The target was a small protein annotated as a histidine-containing protein (transferase), or possibly one domain of it. Its site was a largely helical surface with an adjoining loop, and the binder was an antibody Fv. All structures and changes in binding described here came from prediction, and none was measured.

Target sequence: MKCKVKLNTINDAGLFVAKCGEYKDVDIDYVYSRYTIDAKSIMGILSTSLDKECVVNFLSDDEKLCNQFKEDIRLWIVEE

Starting Fv: VH: EVTLKESGPALVKPTQTLTLTCTFSGFSMTEVFAQVGWIRQPPGKALEWLANILWNDEIYYNPSLKNRLTISKDTSKNQVVLTMTNMDPVDTATYYCARLLYGYFAVWGQGTMVTVSS VL: DIQMTQSPSSLSASVGDRVTITCLASEDIRLHLAWYQQKPGKAPKLLIYAADWLQSGVPSRFSGSGSGTDYTLTISSLQPEDFATYYCQQRYGYPKTFGGGTKVEIK

Folding the sequences together gives this model.
Amino acid sequence: MKCKVKLNTINDAGLFVAKCGEYKDVDIDYVYSRYTIDAKSIMGILSTSLDKECVVNFLSDDEKLCNQFKEDIRLWIVEE
Amino acid sequence: EVTLKESGPALVKPTQTLTLTCTFSGFSMTEVFAQVGWIRQPPGKALEWLANILWNDEIYYNPSLKNRLTISKDTSKNQVVLTMTNMDPVDTATYYCARLLYGYFAVWGQGTMVTVSS
Amino acid sequence: DIQMTQSPSSLSASVGDRVTITCLASEDIRLHLAWYQQKPGKAPKLLIYAADWLQSGVPSRFSGSGSGTDYTLTISSLQPEDFATYYCQQRYGYPKTFGGGTKVEIK
Repeated sequence: MKCKVKLNTINDAGLFVAKCGEYKDVDIDYVYSRYTIDAKSIMGILSTSLDKECVVNFLSDDEKLCNQFKEDIRLWIVEE
Repeated sequence: EVTLKESGPALVKPTQTLTLTCTFSGFSMTEVFAQVGWIRQPPGKALEWLANILWNDEIYYNPSLKNRLTISKDTSKNQVVLTMTNMDPVDTATYYCARLLYGYFAVWGQGTMVTVSS
Repeated sequence: DIQMTQSPSSLSASVGDRVTITCLASEDIRLHLAWYQQKPGKAPKLLIYAADWLQSGVPSRFSGSGSGTDYTLTISSLQPEDFATYYCQQRYGYPKTFGGGTKVEIK
């Protein structure tokens, strides 16, 4: 499942990383430009420009889990 | 368990400088996202945010008070210090320090009452 | 500065009542809102953050809702220990600002 997000602030980056970390059995990619970053890595996320739109790839086919994740990150979802 | 405790004088004369120390345990200012802030509450009135200091030395002040406020940290002592200059009776309040999580005041100290009078 | 207007300023209710407190922001704060409970003589306690996420250890009778400029704290069945003043606070803009508070009195 893919969605477009924009974090904006370091506080939001921290909360986003914490939410991603709750999904211990799902890999989650944060795609910044041409780089793929572990969405559970706070240092990885903080190395990017937070005022840009990025793609989050939630690597699961479980529809219930995907819907839950979308709800958990709704604060940052952009145009989808 | 995270705890915070405010210390400083209970009484300050007008024009004097107030210095308050927040001593905390259960986390360190070396941790990424560690943030401590100060909030005050005049008796019977609403809460007012004063300042935050972040693990990376970023500092934010309430613009209405920024000419009077200085915040600093001593990471080795688990302390954050707030200094407020030119105290006035209207500054009489309970002063709280708090740990922030994600920009919200998640854990508060017990508060310390500061009275400004002659 | 983003102004936070709470209503009512006070209310009286009975144990078991459903209580609703509102907070209006002067501009869209995009769900970046918290609710705090303060009992007399005590420090505030975080109840809800990000508009509707319940803080750990907070009873499920507390809930948050709203979007844009309009936000609500609901206590589904008021308990004697819920006698307190409740504050909203936004952290979308700087400075961080609090509402004026809502005092809940048990009849």

Heavy-chain residues carry the prefix H:, light-chain residues L:, and target residues none. Numbering is sequential along each chain and follows no antibody scheme. Each variant was made from, and compared with, the best design so far, called the template.

L:W53->F shrank a CDR-L2 tryptophan that lay against L15, K19, D72 and W76. The predicted effect was neutral, and the template was kept. Of those partners, phenylalanine retained only K19, while elsewhere H:V32 met M43 and the H:G103 backbone formed a hydrogen bond to N11. These gains may have offset the smaller ring.

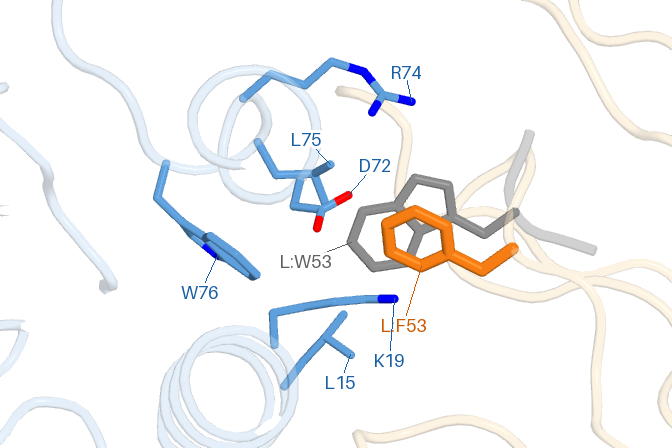
L:W53->F is shown with the old side chain in gray, the new one in orange, and target residues, including L15, K19, D72 and W76, in blue. Only one of the repeated predictions is pictured each time, with dashes for its possible hydrogen bonds; only those that persist from model to model count as bonds in the text.

L:A50->W enlarged a CDR-L2 alanine that rested on L75. By the model, the variant was less likely to bind. It could not be placed reliably on the target, perhaps because a position so close to L75 left no room for an indole ring.

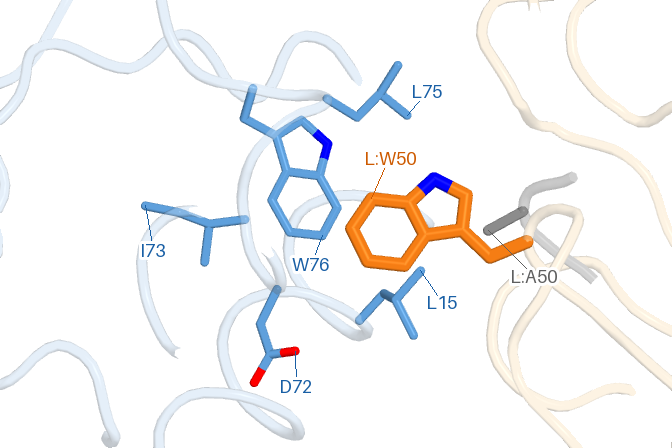
L:A50->W is shown with L15, D72, L75 and W76.

H:L54->A shortened a CDR-H2 leucine that had no consistent contact with the target. The result was inferior by the score, and its binding geometry was uncertain. Direct contacts did not explain this, though the leucine may have supported its own loop.

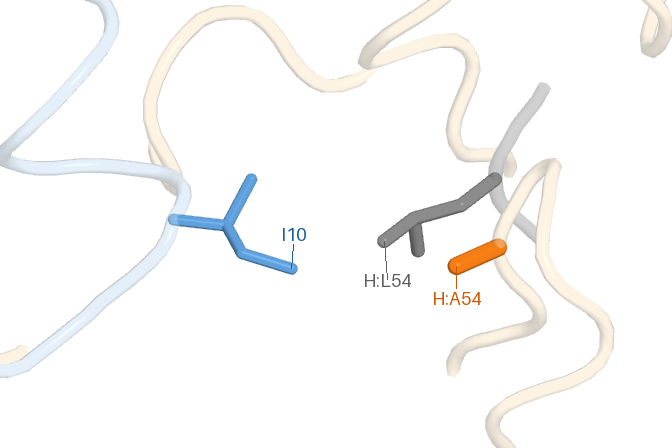
H:L54->A is shown near I10.

H:E58->D removed one methylene from a CDR-H2 glutamate that grazed I10. The variant was about level by the score and was not carried forward. Aspartate made no lasting contact, which suggested that the slight touch had contributed little.

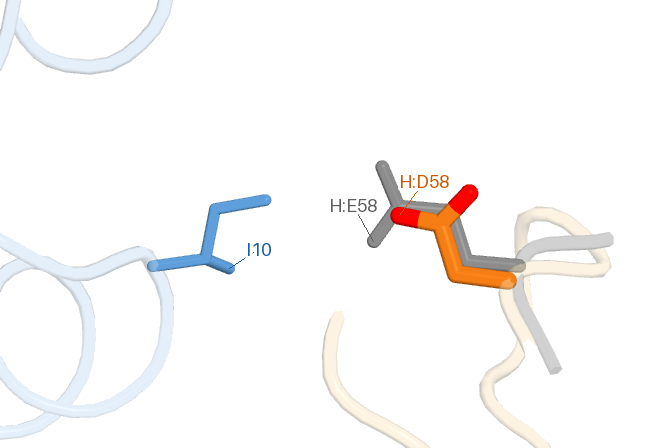
H:E58->D is drawn with I10.

In CDR-L1, L:H32->N replaced a histidine in marginal contact with D12 and L75. By the model, binding was about as likely as before, and histidine stayed. Asparagine brushed the same residues, so one polar side chain apparently stood in for the other.

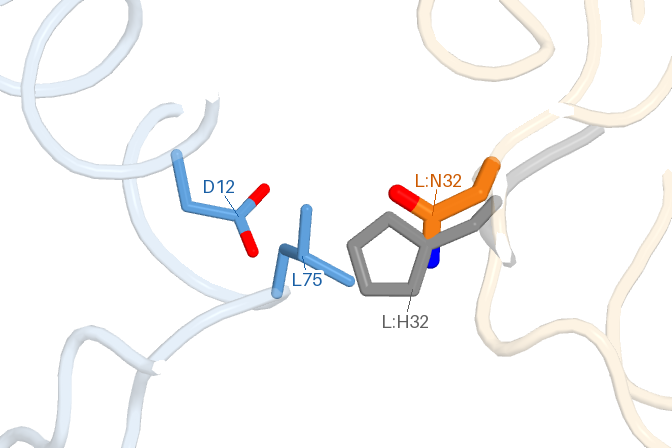
L:H32->N appears with D12 and L75.

H:Y102->F and L:W53->D were made together. The tyrosine, in CDR-H3, had covered G14 and L15, and the tryptophan had spanned L15, K19, D72 and W76. The predicted effect was negative, and no dependable model of the complex emerged. Trading a broad ring for a negative charge near D72 was a plausible cause, but its cost could not be separated from that of removing the tyrosine hydroxyl.

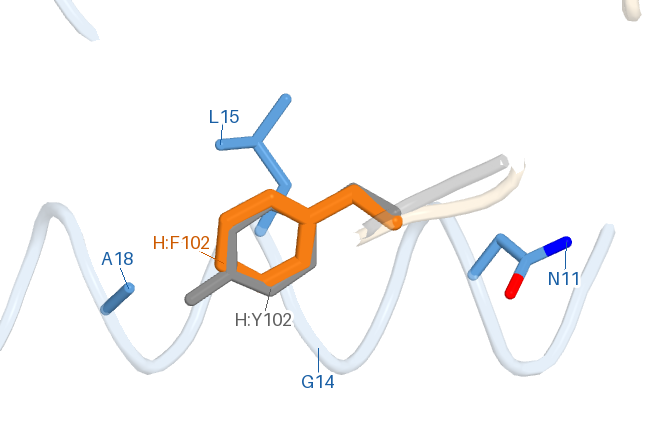
H:Y102->F is shown with N11, G14, L15 and A18.

Another pair, H:Q35->N and H:Y102->L, altered the CDR-H1 glutamine that hydrogen-bonded to N11 and the tyrosine over G14 and L15. This variant was less likely to bind, by the model, and its placement was unresolved. The shorter amide may have fallen short of N11, or branched leucine may have fitted the helix less well than a flat ring. Neither replacement was tried alone.

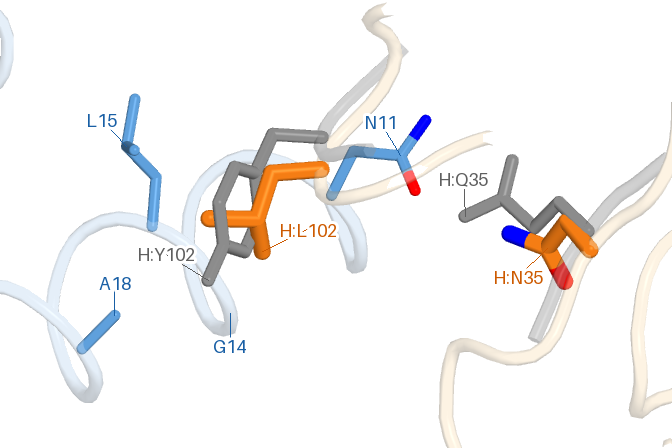
H:Q35->N and H:Y102->L are shown with N11, G14, L15 and A18.

H:Y102->Q changed only the tyrosine lying across G14 and L15. The score rated it inferior, and it yielded no trustworthy bound structure. Glycine has no side chain and leaves a shallow patch on a helix, which an aromatic ring probably covered better than a flexible amide could.

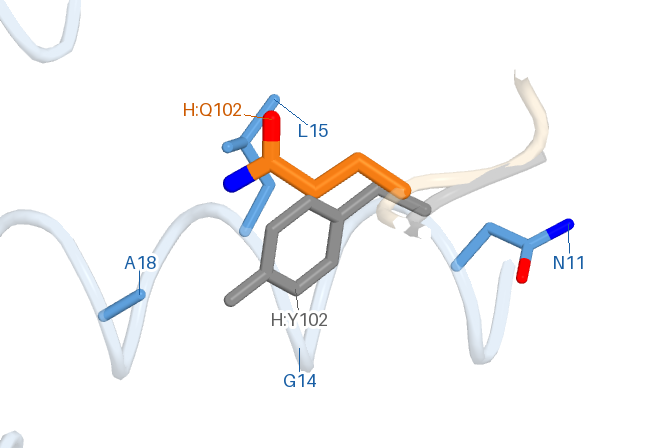
H:Y102->Q is laid onto the template's pose, with N11, G14, L15 and A18.

H:W55->Q replaced the CDR-H2 tryptophan that leaned on I10. The predicted effect was negative, with the orientation of the Fv left in doubt. Isoleucine offers a purely nonpolar side chain, so glutamine was presumably a poorer partner for it.

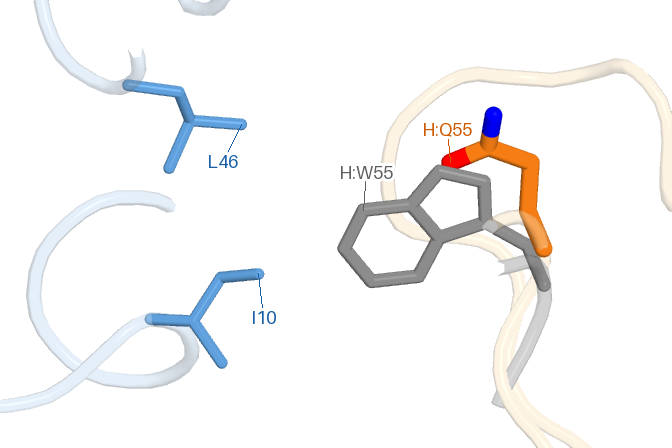
H:W55->Q is drawn with I10 and L46.

L:L31->S put a small polar residue in place of a CDR-L1 leucine that sat against L75. The predicted effect was neutral, and leucine was retained. Serine only skimmed L75, but H:V32 reached M43, H:F33 reached N11 and L:Y49 reached L15, possibly making up the difference.

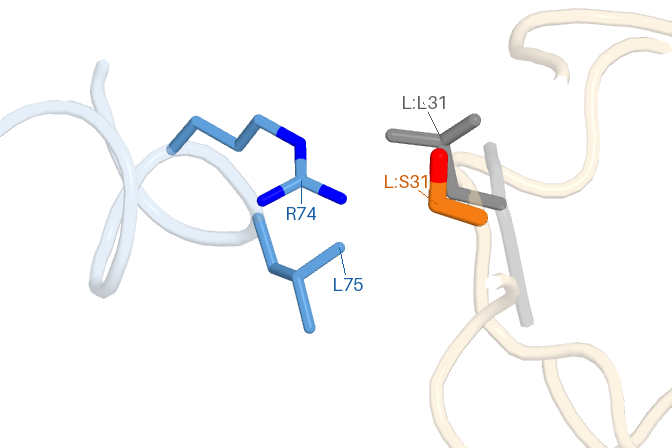
L:L31->S appears with R74 and L75.

In CDR-L3, L:R91->Y replaced an arginine that formed a salt bridge with D12. By the model, binding became less likely. The modelled complex was too uncertain to show what tyrosine touched, so the cause could not be read from its contacts.

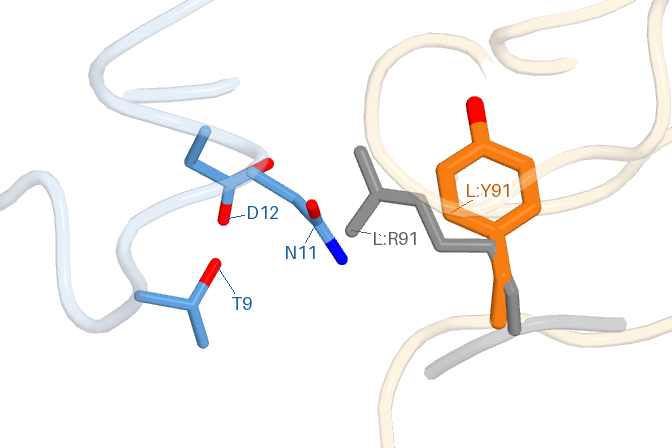
L:R91->Y is shown with T9, N11 and D12.

L:R91->M exchanged the same arginine, the partner of D12, for a flexible, uncharged side chain. This variant was superior by the score and became the template. Methionine had no persistent target contact, but L:H32 now hydrogen-bonded to D12. The salt bridge therefore seemed dispensable. Methionine may have let the histidine engage D12, whereas a rigid tyrosine ring may have fitted the space poorly.

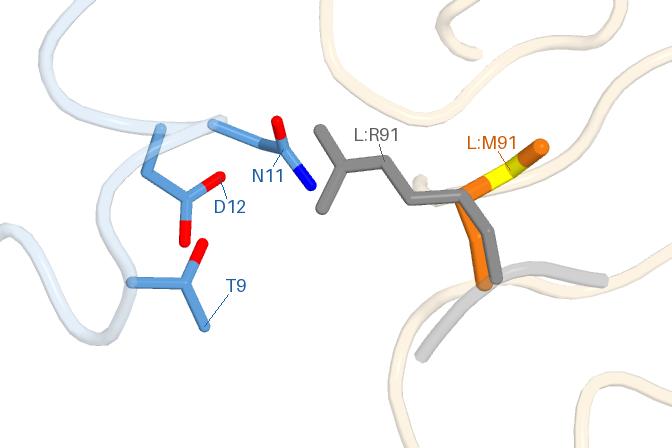
L:R91->M is shown with T9, N11 and D12.

On that template, L:K96->Y replaced a CDR-L3 lysine with no regular partner on the target. The predicted effect was positive, and the replacement was carried forward. Tyrosine only just reached N11, too slight a contact to explain the result. Better filling of the space near the heavy chain, or removal of a poorly accommodated charge, may have contributed.

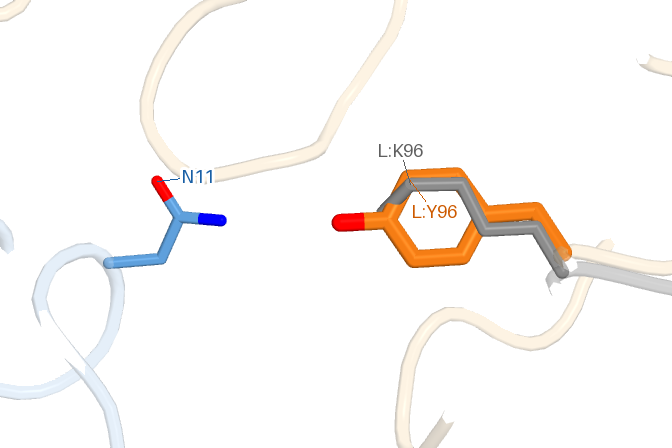
L:K96->Y is drawn with N11.

H:W55->Q and L:Y96->L together replaced the tryptophan against I10 and the tyrosine at the edge of N11. The pair was inferior by the score and was dropped. Neither new residue stayed in touch with the target, although H:L54 now met I10. The result agreed with that for H:W55->Q alone, leaving the share of L:Y96->L unknown.

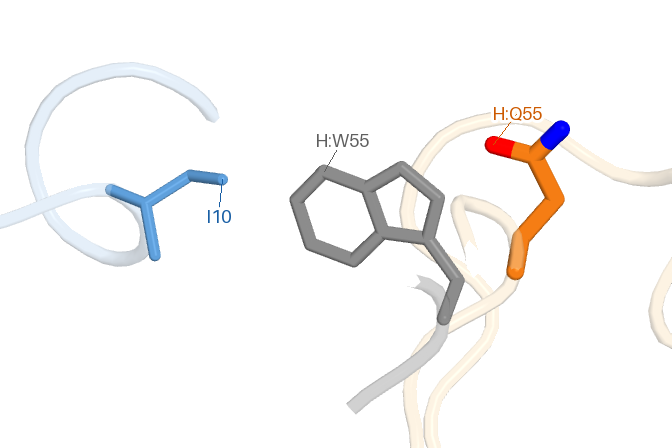
H:W55->Q appears with I10.

H:Y102->H put a smaller, more polar ring in place of the tyrosine on G14 and L15. The variant was less likely to bind, by the model, and tyrosine stayed. Histidine kept both contacts and added a hydrogen bond to the L15 backbone, so the contacts alone did not account for the loss. The bond may not have repaid the cost of burying a more polar ring.

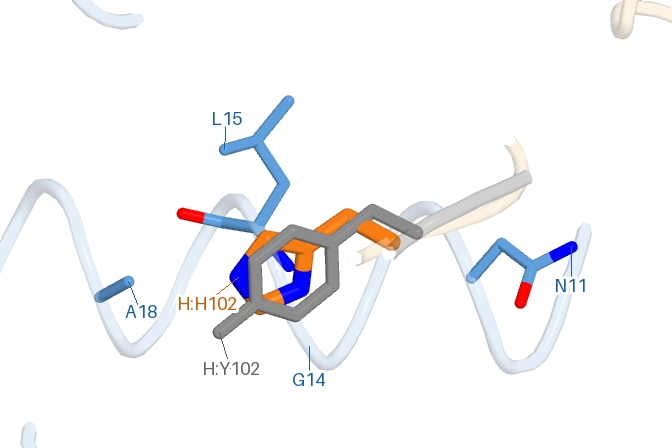
H:Y102->H is shown with N11, G14, L15 and A18.

H:F33->L and L:L31->W made one side chain smaller and another larger. The CDR-H1 phenylalanine had touched I10, G14 and I42, and in this template the CDR-L1 leucine lay against both R74 and L75. The predicted effect was strongly positive, and both replacements were kept. H:L33 held G14 and I42 but gave up I10, while L:W31 covered R74 and L75. Elsewhere, H:V32 met M43, H:W55 extended to L46, and the H:G103 backbone hydrogen-bonded to N11. The leucine may have let the heavy chain settle closer, and the tryptophan may have offered the target's loop more surface, but neither could be credited separately.

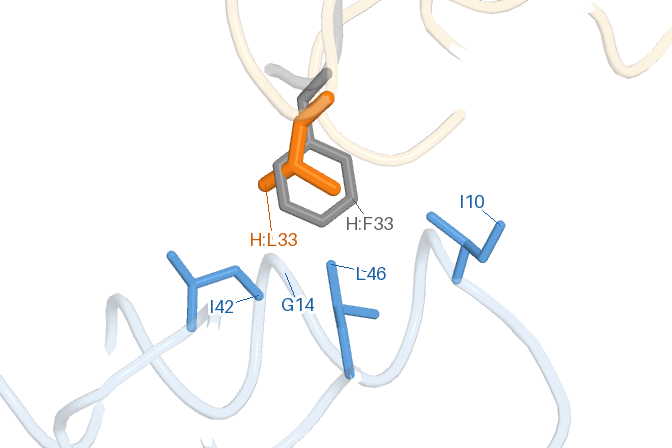
H:F33->L is shown with I10, G14, I42 and L46.

That variant was the best overall. It carried H:F33->L, L:L31->W, L:R91->M and L:K96->Y, was far superior to the start by the score, and had a confidently predicted interface.

Final Fv: VH: EVTLKESGPALVKPTQTLTLTCTFSGFSMTEVLAQVGWIRQPPGKALEWLANILWNDEIYYNPSLKNRLTISKDTSKNQVVLTMTNMDPVDTATYYCARLLYGYFAVWGQGTMVTVSS VL: DIQMTQSPSSLSASVGDRVTITCLASEDIRWHLAWYQQKPGKAPKLLIYAADWLQSGVPSRFSGSGSGTDYTLTISSLQPEDFATYYCQQMYGYPYTFGGGTKVEIK

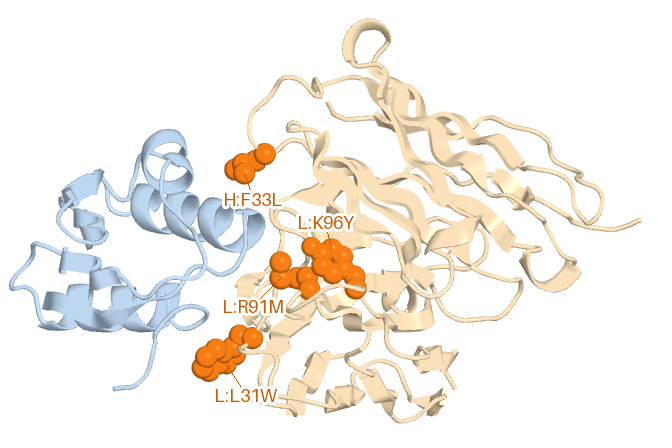
The whole final complex is shown with the target in pale blue, the binder in pale orange, and the side chains that differ from the start as orange spheres.

Taken together, the predictions favored nonpolar cover for the target's helices. The clearest requirements were tyrosine at H:102, over G14 and L15, and tryptophan at H:55, against I10 and L46. Beside them, the smaller aliphatic H:V32 and H:L33 covered G14, I42 and M43 between them.

Around N11 and D12, the predictions favored hydrogen-bonding partners over the original positive charges at L:91 and L:96. In the final model, N11 bonded to H:Q35, L:Y96 and the H:G103 backbone, with L:M91 now resting against it, and D12 bonded to L:H32.

At the target's loop, the favored design surrounded L75 with L:W31, L:H32 and a small residue, L:A50. L:R30 bonded to the backbone of R74 and I77, and L:D52 formed a salt bridge with R74 despite the nearby negative charge of E71. Next to K19, either tryptophan or phenylalanine served at L:53.

The predictions argued against glutamine at H:55, glutamine or histidine at H:102, a bulky ring at L:50 or L:91, and trimming H:L54 to alanine. They favored close-fitting nonpolar and aromatic side chains around a hydrogen-bonded N11, even at the price of the salt bridge to D12.